Researcher: The target is an S-layer homology domain-containing protein from Paenibacillus.

Target sequence: MKGTGDNTFSPNRDITRSEFSEIVVVGLGLMGLDIPENNFSDVPASAWYENSVAIASEFGIVRGYSNGLFNGNQEITREQGIVMIARAYNLINPQPALSEERIDSLLAGYGDAASVAGWARQDVARLIEADILQGQGQMQLNPKANITRAEVAALVARLLKTTDLIDK

Starting minibinder: MLSEEEKKELYEEYGALFLIDVGIEYRDKGLPLEEYYEKIRRLKLPESKEDFEKILEEFPDSPFIKEFKEFLEKIEKES

Predicted starting complex, target first:
């Protein structure tokens, strides 16, 4: 990973929104795109993550806040990361919304399914159905835990395999 | 002690991360991105020590190899 100081090789470190944008853009093969400057007041043109944030935002994978901020240093939870990965998946493989019955069925195998936020249920279920999201031991989703760099990389890699962008 | 399923998950996660870190290196050094993507397109997500080692062999000049080999040894030691 591009160095940000002495701690650049911390694969178990909780990921930030800027780092998430980097991993997704690299994994989807988008980092060579020539894009317009970003619209976020807190993402300077000189930032190492600026291009990736701009690309990920252009594709609707990450979104800013109504105040024009991106908050690139904010750590994200697993369910937040899953929602953003699901946006990328839906761009590549558009599908109708899952019924509530299908969502319940997909989540039923996980002991902590009730802790998934209402706004994330569709996307969590979508990634389970697509075999992109695999639980974390003992049938747990851990939706409120912060997600690590390694975990995001795995989700992106599984997205690519499921959409046939890389060999299975 | 790590179960076989836990080891499989770790090989997959850290193998994927290694590949991402290599991709960022290619961009930062101006190396040909299409070469990188052609290679990773053919790669299987690693589920074993052998799979992980094959991933490392695809990018033998990467500055990350030593650190990821040390991680591989840590996984094996905890089993």
């Amino acid at each position: 990973m591009k160095g940000t100081g002495d701690n650049t090789f911390s694969p178990n470190r909780d990921i930030t929104r800027s780092e998430f944008s980097e991993i997704v853009v690299v994994g989807l093969g988008l980092m060579g795109l020539d894009i317009p400057e970003n619209n976020f007041s807190d993402v300077p043109a000189s930032a190492w993550y600026e291009n990736s944030v701009a690309i990920a935002s252009e594709f609707g994978i990450v979104r800013g806040y109504s105040n024009g901020l991106f908050n690139g240093n904010q750590e994200i939870t697993r369910e937040q990361g899953i929602v953003m990965i699901a946006r990328a998946y839906n761009l590549i493989n558009p599908q109708p919304a899952l019924s509530e019955e299908r969502i319940d069925s997909l989540l039923a195998g996980y002991g902590d399914a009730a802790s998934v936020a209402g706004w994330a249920r569709q996307d969590v279920a979508r990634l389970i159905e697509a075999d992109i999201l695999q639980g974390q031991g003992q049938m747990q989703l851990n939706p409120k835990a912060n997600i690590t760099r390694a975990e995001v990389a795995a989700l992106v890699a599984r997205l690519l395999k499921t959409t046939d962008l890389i060999d299975k | 002690m790590l179960s076989e399923e836990e080891k499989k998950e770790l090989y997959e996660e850290y193998g994927a991360l290694f590949l991402i870190d290599v991709g960022i290196e290619y961009r930062d050094k101006g190396l040909p991105l299409e070469e990188y993507y052609e290679k990773i397109r053919r790669l299987k997500l690693p589920e074993s020590k052998e799979d992980f080692e094959k991933i490392l062999e695809e990018f033998p000049d990467s500055p990350f190899i030593k650190e990821f080999k040390e991680f591989l040894e840590k996984i094996e030691k905890e089993s």

Modeller: All structures and outcomes here are computed predictions, untested by experiment.

Researcher: Tell me if E13K in the binder compromises binding.

Modeller: It doesn't; predicted binding strengthens, making this design the incumbent, our best so far. In helix 1, E13 rests against the target's A150 and A154, close to its negatively charged E151. Lysine keeps both alanine contacts and probably helps by removing the repulsion.

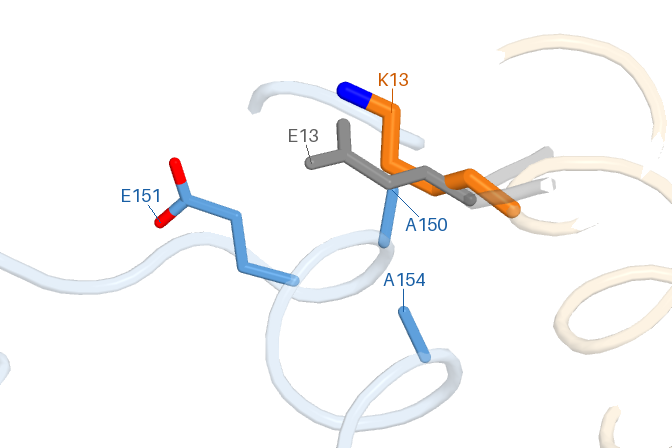
E13K near target A150, E151 and A154, with the old side chain gray, the new one orange and target residues blue. The close-ups each come from a single predicted structure, whose polar contacts are dashed; some don't hold up in repeat predictions, and the text doesn't count them.

Researcher: Would adding L19I cost the binder its grip?

Modeller: No, the modelled grip stays about the same, and the incumbent stands. Neither leucine nor isoleucine at this helix 1 position touches the target consistently, which may explain the indifference.

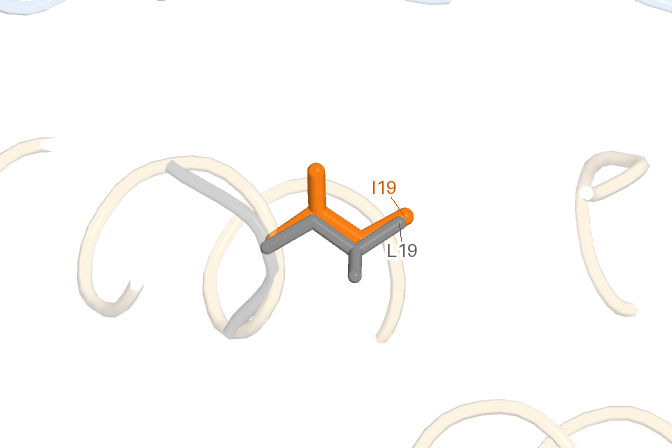
L19I, with no target residue near enough to draw.

Researcher: Would E67F hurt how the binder sticks?

Modeller: Yes, it's predicted to hurt, so E67 stays. This helix 4 glutamate lies against target F9, while phenylalanine reaches both F9 and P11. Those contacts don't explain the decline.

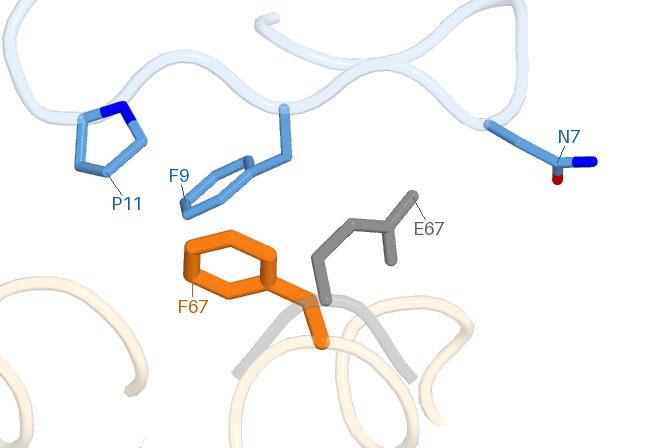
E67F with target N7, F9 and P11.

Researcher: How does L45R stack up against the incumbent?

Modeller: Far behind it in predicted binding. L45, in a binder loop, nestles against the target's A157 and I166; with arginine, the binder cannot be placed reliably. A charged side chain probably suits that nonpolar patch poorly.

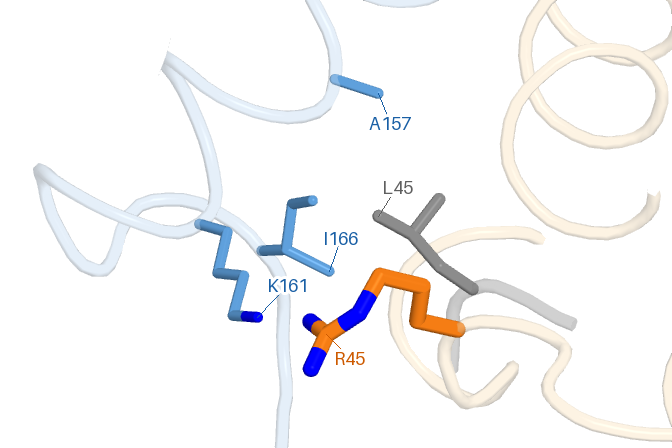
L45R with target A157, K161 and I166.

Researcher: Do Y14L and L45W together make the binder stick better?

Modeller: Yes, computed binding improves, and both join the incumbent. In helix 1, Y14 touches target P11 and A150 and hydrogen-bonds to N12; leucine touches F9 and P11 instead. W45 keeps the contacts with target A157 and I166, offering a larger nonpolar surface. Binder L17 and F18 also gain contact with target F9, and binder Y36 with target M31. Neither substitution can be credited alone.

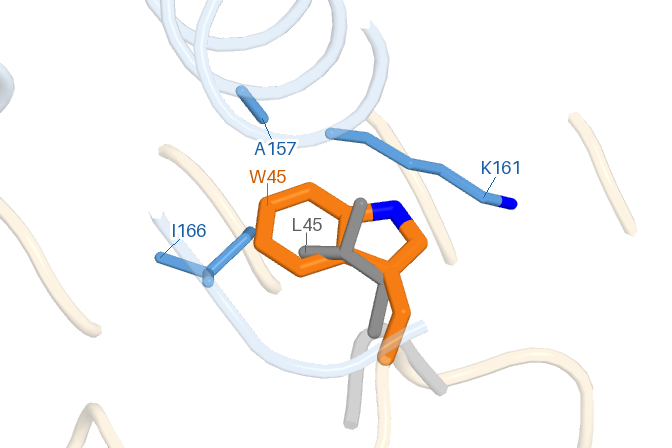
L45W with target A157, K161 and I166.

Researcher: After A16L, does binding go down?

Modeller: Yes, it is expected to fall sharply, so A16 stays. This helix 1 alanine sits against target A153, and the leucine design has no dependable bound arrangement. There is probably room for little more than a methyl group.

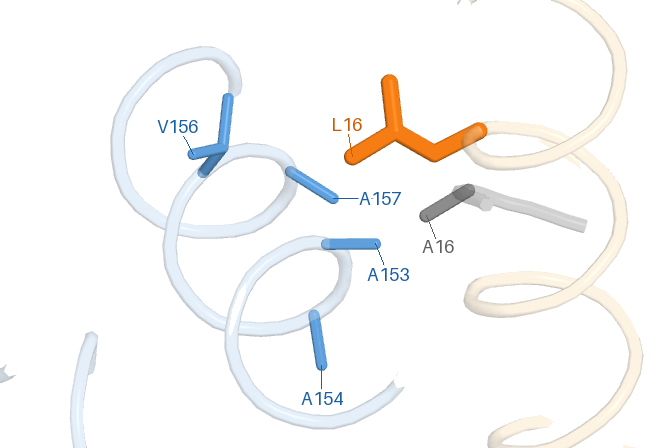
A16L with target A153, A154, V156 and A157.

Researcher: Tell me whether E12A compromises binding.

Modeller: Yes, severely in the prediction, and it is dropped. E12 in helix 1 forms a salt bridge with target R158. Alanine cannot, and no convincing complex emerges, suggesting that the charge pair is an anchor.

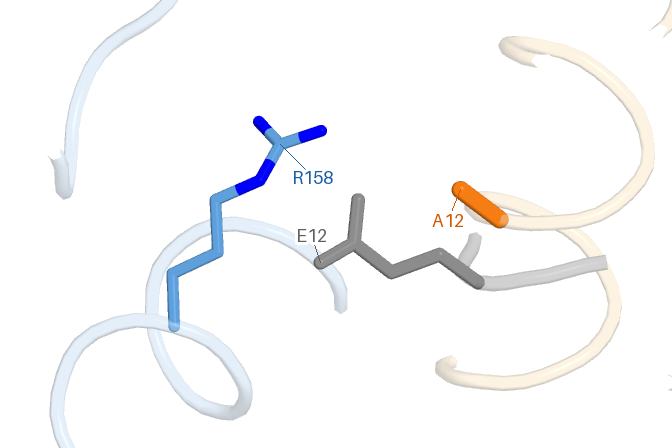
E12A with target R158.

Researcher: If the F18E design were made, would it lose grip?

Modeller: Yes, its predicted grip loosens greatly, so F18 stays. This helix 1 ring meets target F9; with glutamate, the binder's placement becomes uncertain. A carboxylate is probably a poor partner for that aromatic surface.

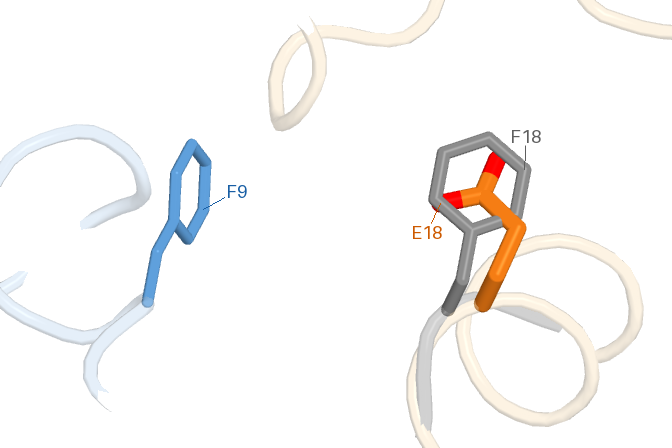
F18E with target F9.

Researcher: Would G23A hurt binding?

Modeller: Yes, it's predicted to hurt badly, and glycine is kept. G23 in helix 1 only grazes the target's V26 and M31, yet alanine leaves no trustworthy fit. The added methyl may crowd the interface or the binder's own helices, though the contacts don't settle this.

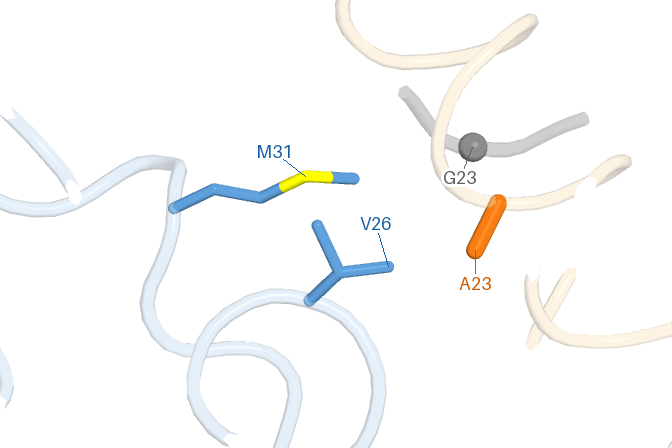
G23A with target V26 and M31.

Researcher: How does D28M with Y37F compare with the incumbent?

Modeller: Far behind on modelled binding, so neither is kept. D28 in helix 1 hydrogen-bonds to the backbone of target M1. Y37 in helix 2 does so to target V26, while touching G29 and M31. The new design has no reliable placement, perhaps because both polar groups are gone, but their effects can't be separated.

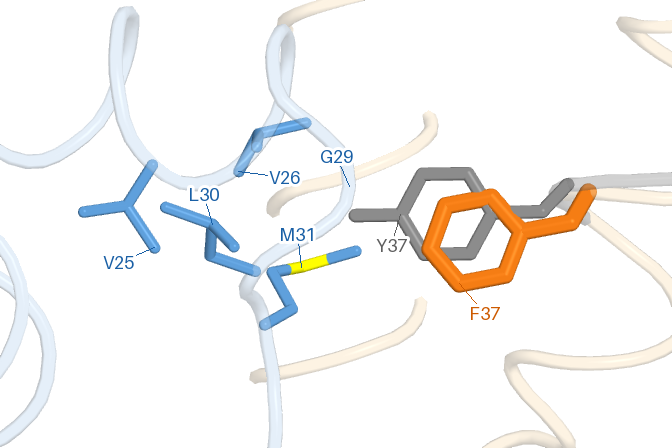
Y37F laid onto the earlier design's pose, with target V26, G29 and M31.

Researcher: Does K66E make the binder stick better?

Modeller: Yes, predicted binding improves greatly, and this becomes the incumbent. K66 in helix 4 has no lasting target contact, and glutamate just brushes target R13. The binder repositions: its A16, L19 and L33 gain target A154, L160 and G29 respectively, while its L14 leaves target F9 and P11 and its L17 leaves F9. Removing a positive charge near R13 may favor this arrangement.

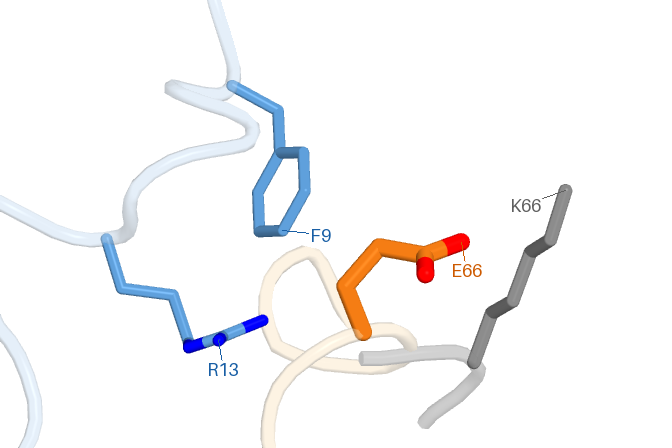
K66E with target F9 and R13, the old binder laid onto the new pose.

Researcher: With E12L, does binding drop?

Modeller: Yes, steeply in the model, so E12 stays. Leucine touches target A154 and R158 but loses the salt bridge. The binder shifts, giving up the new contacts of its A16, L19 and L33, while its L14 and L17 meet target P11. Binder E9 now pairs with R158, apparently without compensating.

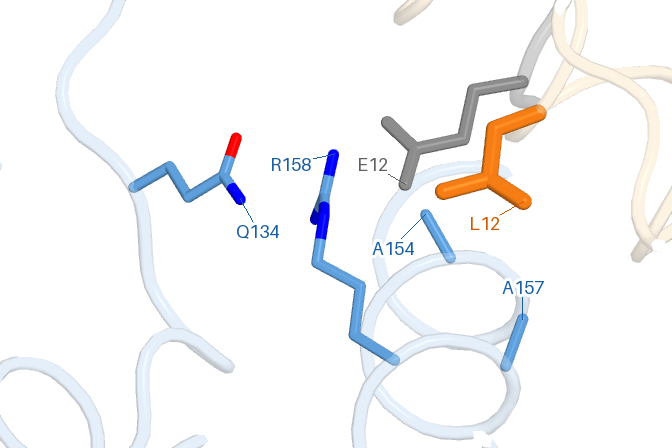
E12L with target Q134, A154, A157 and R158.

Researcher: Tell me if E66W compromises binding.

Modeller: No, predicted binding is about the same, and the incumbent keeps E66. Tryptophan has no steady target partner, and binder F64 loses contact with target R149. This tolerance suggests that K66E owes more to removing lysine than to adding glutamate.

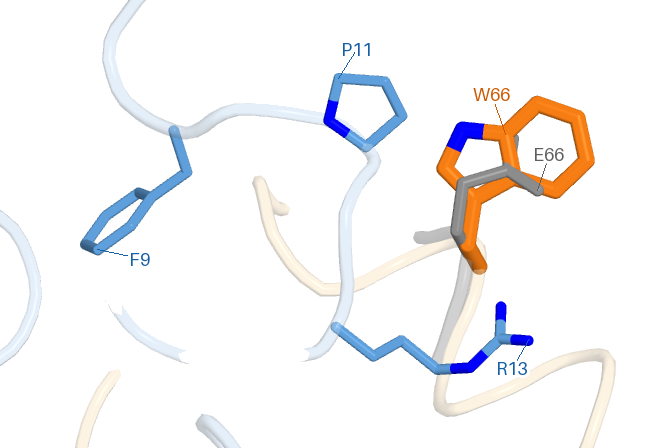
E66W with target F9, P11 and R13.

Researcher: Would a design with E12D and Y36L lose grip?

Modeller: Yes, its computed grip is far looser, and both are dropped. Binder E12 pairs with target R158, while Y36 in helix 2 hydrogen-bonds to the target backbone at V26 and G27 and touches G27, G29 and M31. The new design finds no convincing position. Aspartate may fall short of R158, and leucine lacks the hydroxyl; either or both could be responsible.

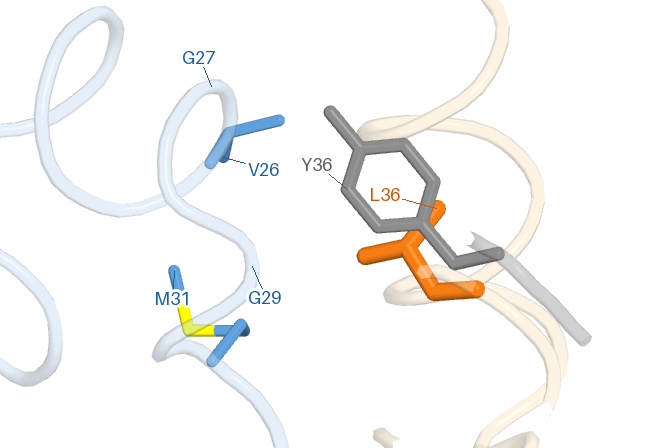
Y36L with target V26, G27, G29 and M31.

Researcher: Would E67K hurt how it sticks?

Modeller: Yes, it's predicted to hurt greatly, so E67 stays. In the incumbent's pose, this glutamate forms a salt bridge with target R149. Lysine leaves the complex uncertain, probably because it turns attraction into repulsion.

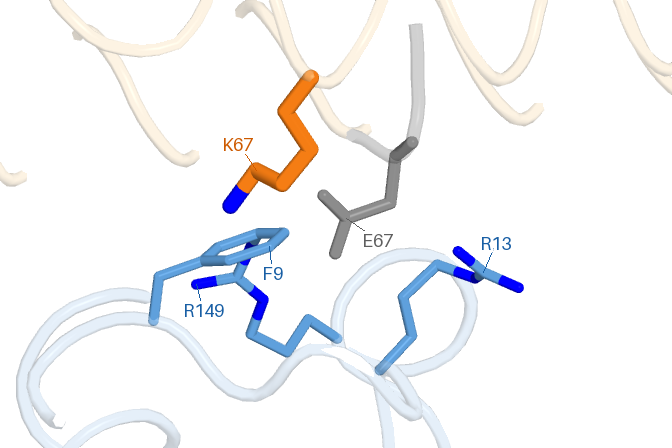
E67K laid onto the earlier design's pose, with target F9, R13 and R149.

Researcher: Where does I24L with E67F stand against the incumbent?

Modeller: Far behind in predicted binding, and neither is adopted. I24 in helix 1 leans on target V26, and binder E67 pairs with target R149; with both replaced, no dependable complex appears. Losing the salt bridge is a plausible cause, and E67F alone is unfavorable in the earlier design, but leucine's different branching may also matter.

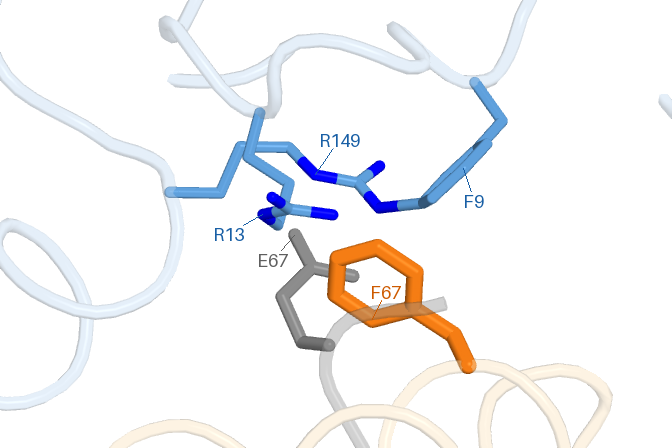
E67F laid onto the earlier design's pose, with target F9, R13 and R149.

Researcher: Does P63D improve binding?

Modeller: No, modelled binding gets much worse, so P63 stays. The backbone of this loop proline hydrogen-bonds to target R149, whereas aspartate holds no steady contact. The binder moves: its A16, L17 and L19 lose target A154, A150 and L160 respectively, although its L14 and L17 reach target P11, and L17 also R149. Proline's rigidity may be what positions the loop.

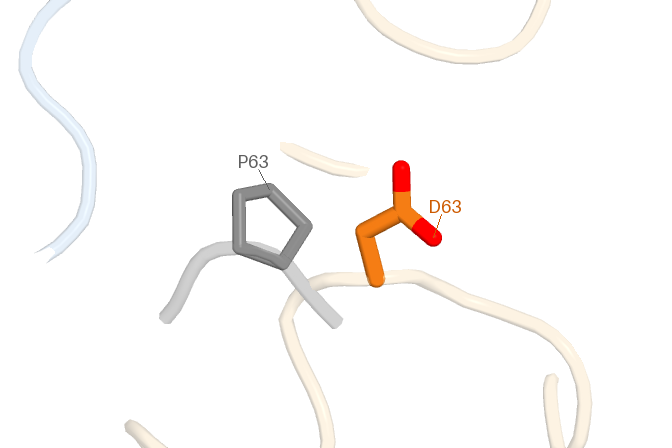
P63D, the old binder laid onto the new pose, with no target residue near enough to draw.

Researcher: After K13G and Y37E, does binding go down?

Modeller: Yes, predicted binding falls a long way, and the incumbent stands. Binder K13 touches target A150, and binder Y37 now rests on target L28 and hydrogen-bonds to its backbone. The new design cannot be positioned reliably. Glycine may destabilize helix 1, and glutamate puts charge against a nonpolar residue, but neither effect is isolated.

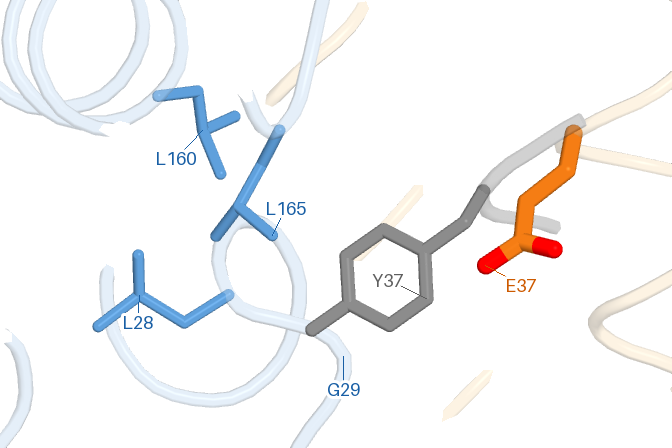
Y37E laid onto the earlier design's pose, with target L28, G29, L160 and L165.

Researcher: Which design is best overall?

Modeller: The one carrying E13K, Y14L, L45W and K66E, predicted to bind far better than the start.

Its sequence: MLSEEEKKELYEKLGALFLIDVGIEYRDKGLPLEEYYEKIRRLKWPESKEDFEKILEEFPDSPFIEEFKEFLEKIEKES

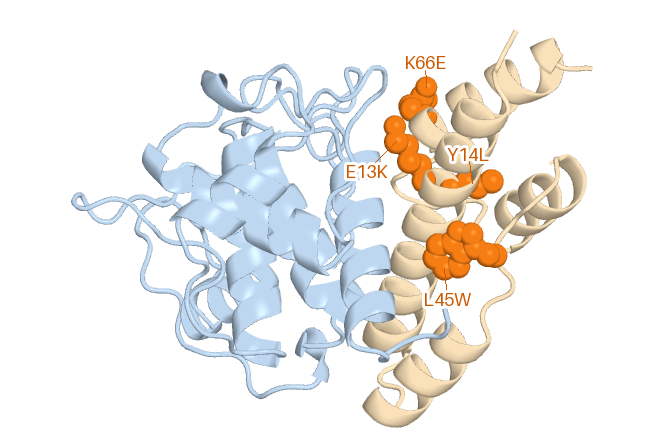
The whole final complex, with the target pale blue, the binder pale orange and side chains that differ from the start as orange spheres.

Researcher: What does this target want from a binder?

Modeller: The predictions favor close nonpolar packing bordered by complementary charges. Binder glutamates at 12 and 67 pair with target R158 and R149. Lysine is preferred to glutamate at binder position 13, whereas glutamate or tryptophan is preferred to lysine at 66. Binder R27, R41 and E70 also form salt bridges, with target E22, D167 and R13 respectively, though no substitution probes them.

For packing, the predictions favor a binder with small residues at 16 and 23, phenylalanine at 18, proline at 63 and a large nonpolar side chain at 45, against target A157. They also support keeping binder I24 against target V26, and the tyrosines at 36 and 37 that hydrogen-bond to the target's backbone, though that evidence comes from paired substitutions. They argue against adding bulk at 16 or 23, placing glutamate at 18 or arginine at 45, and trading the salt bridges at 12 or 67 for nonpolar contact.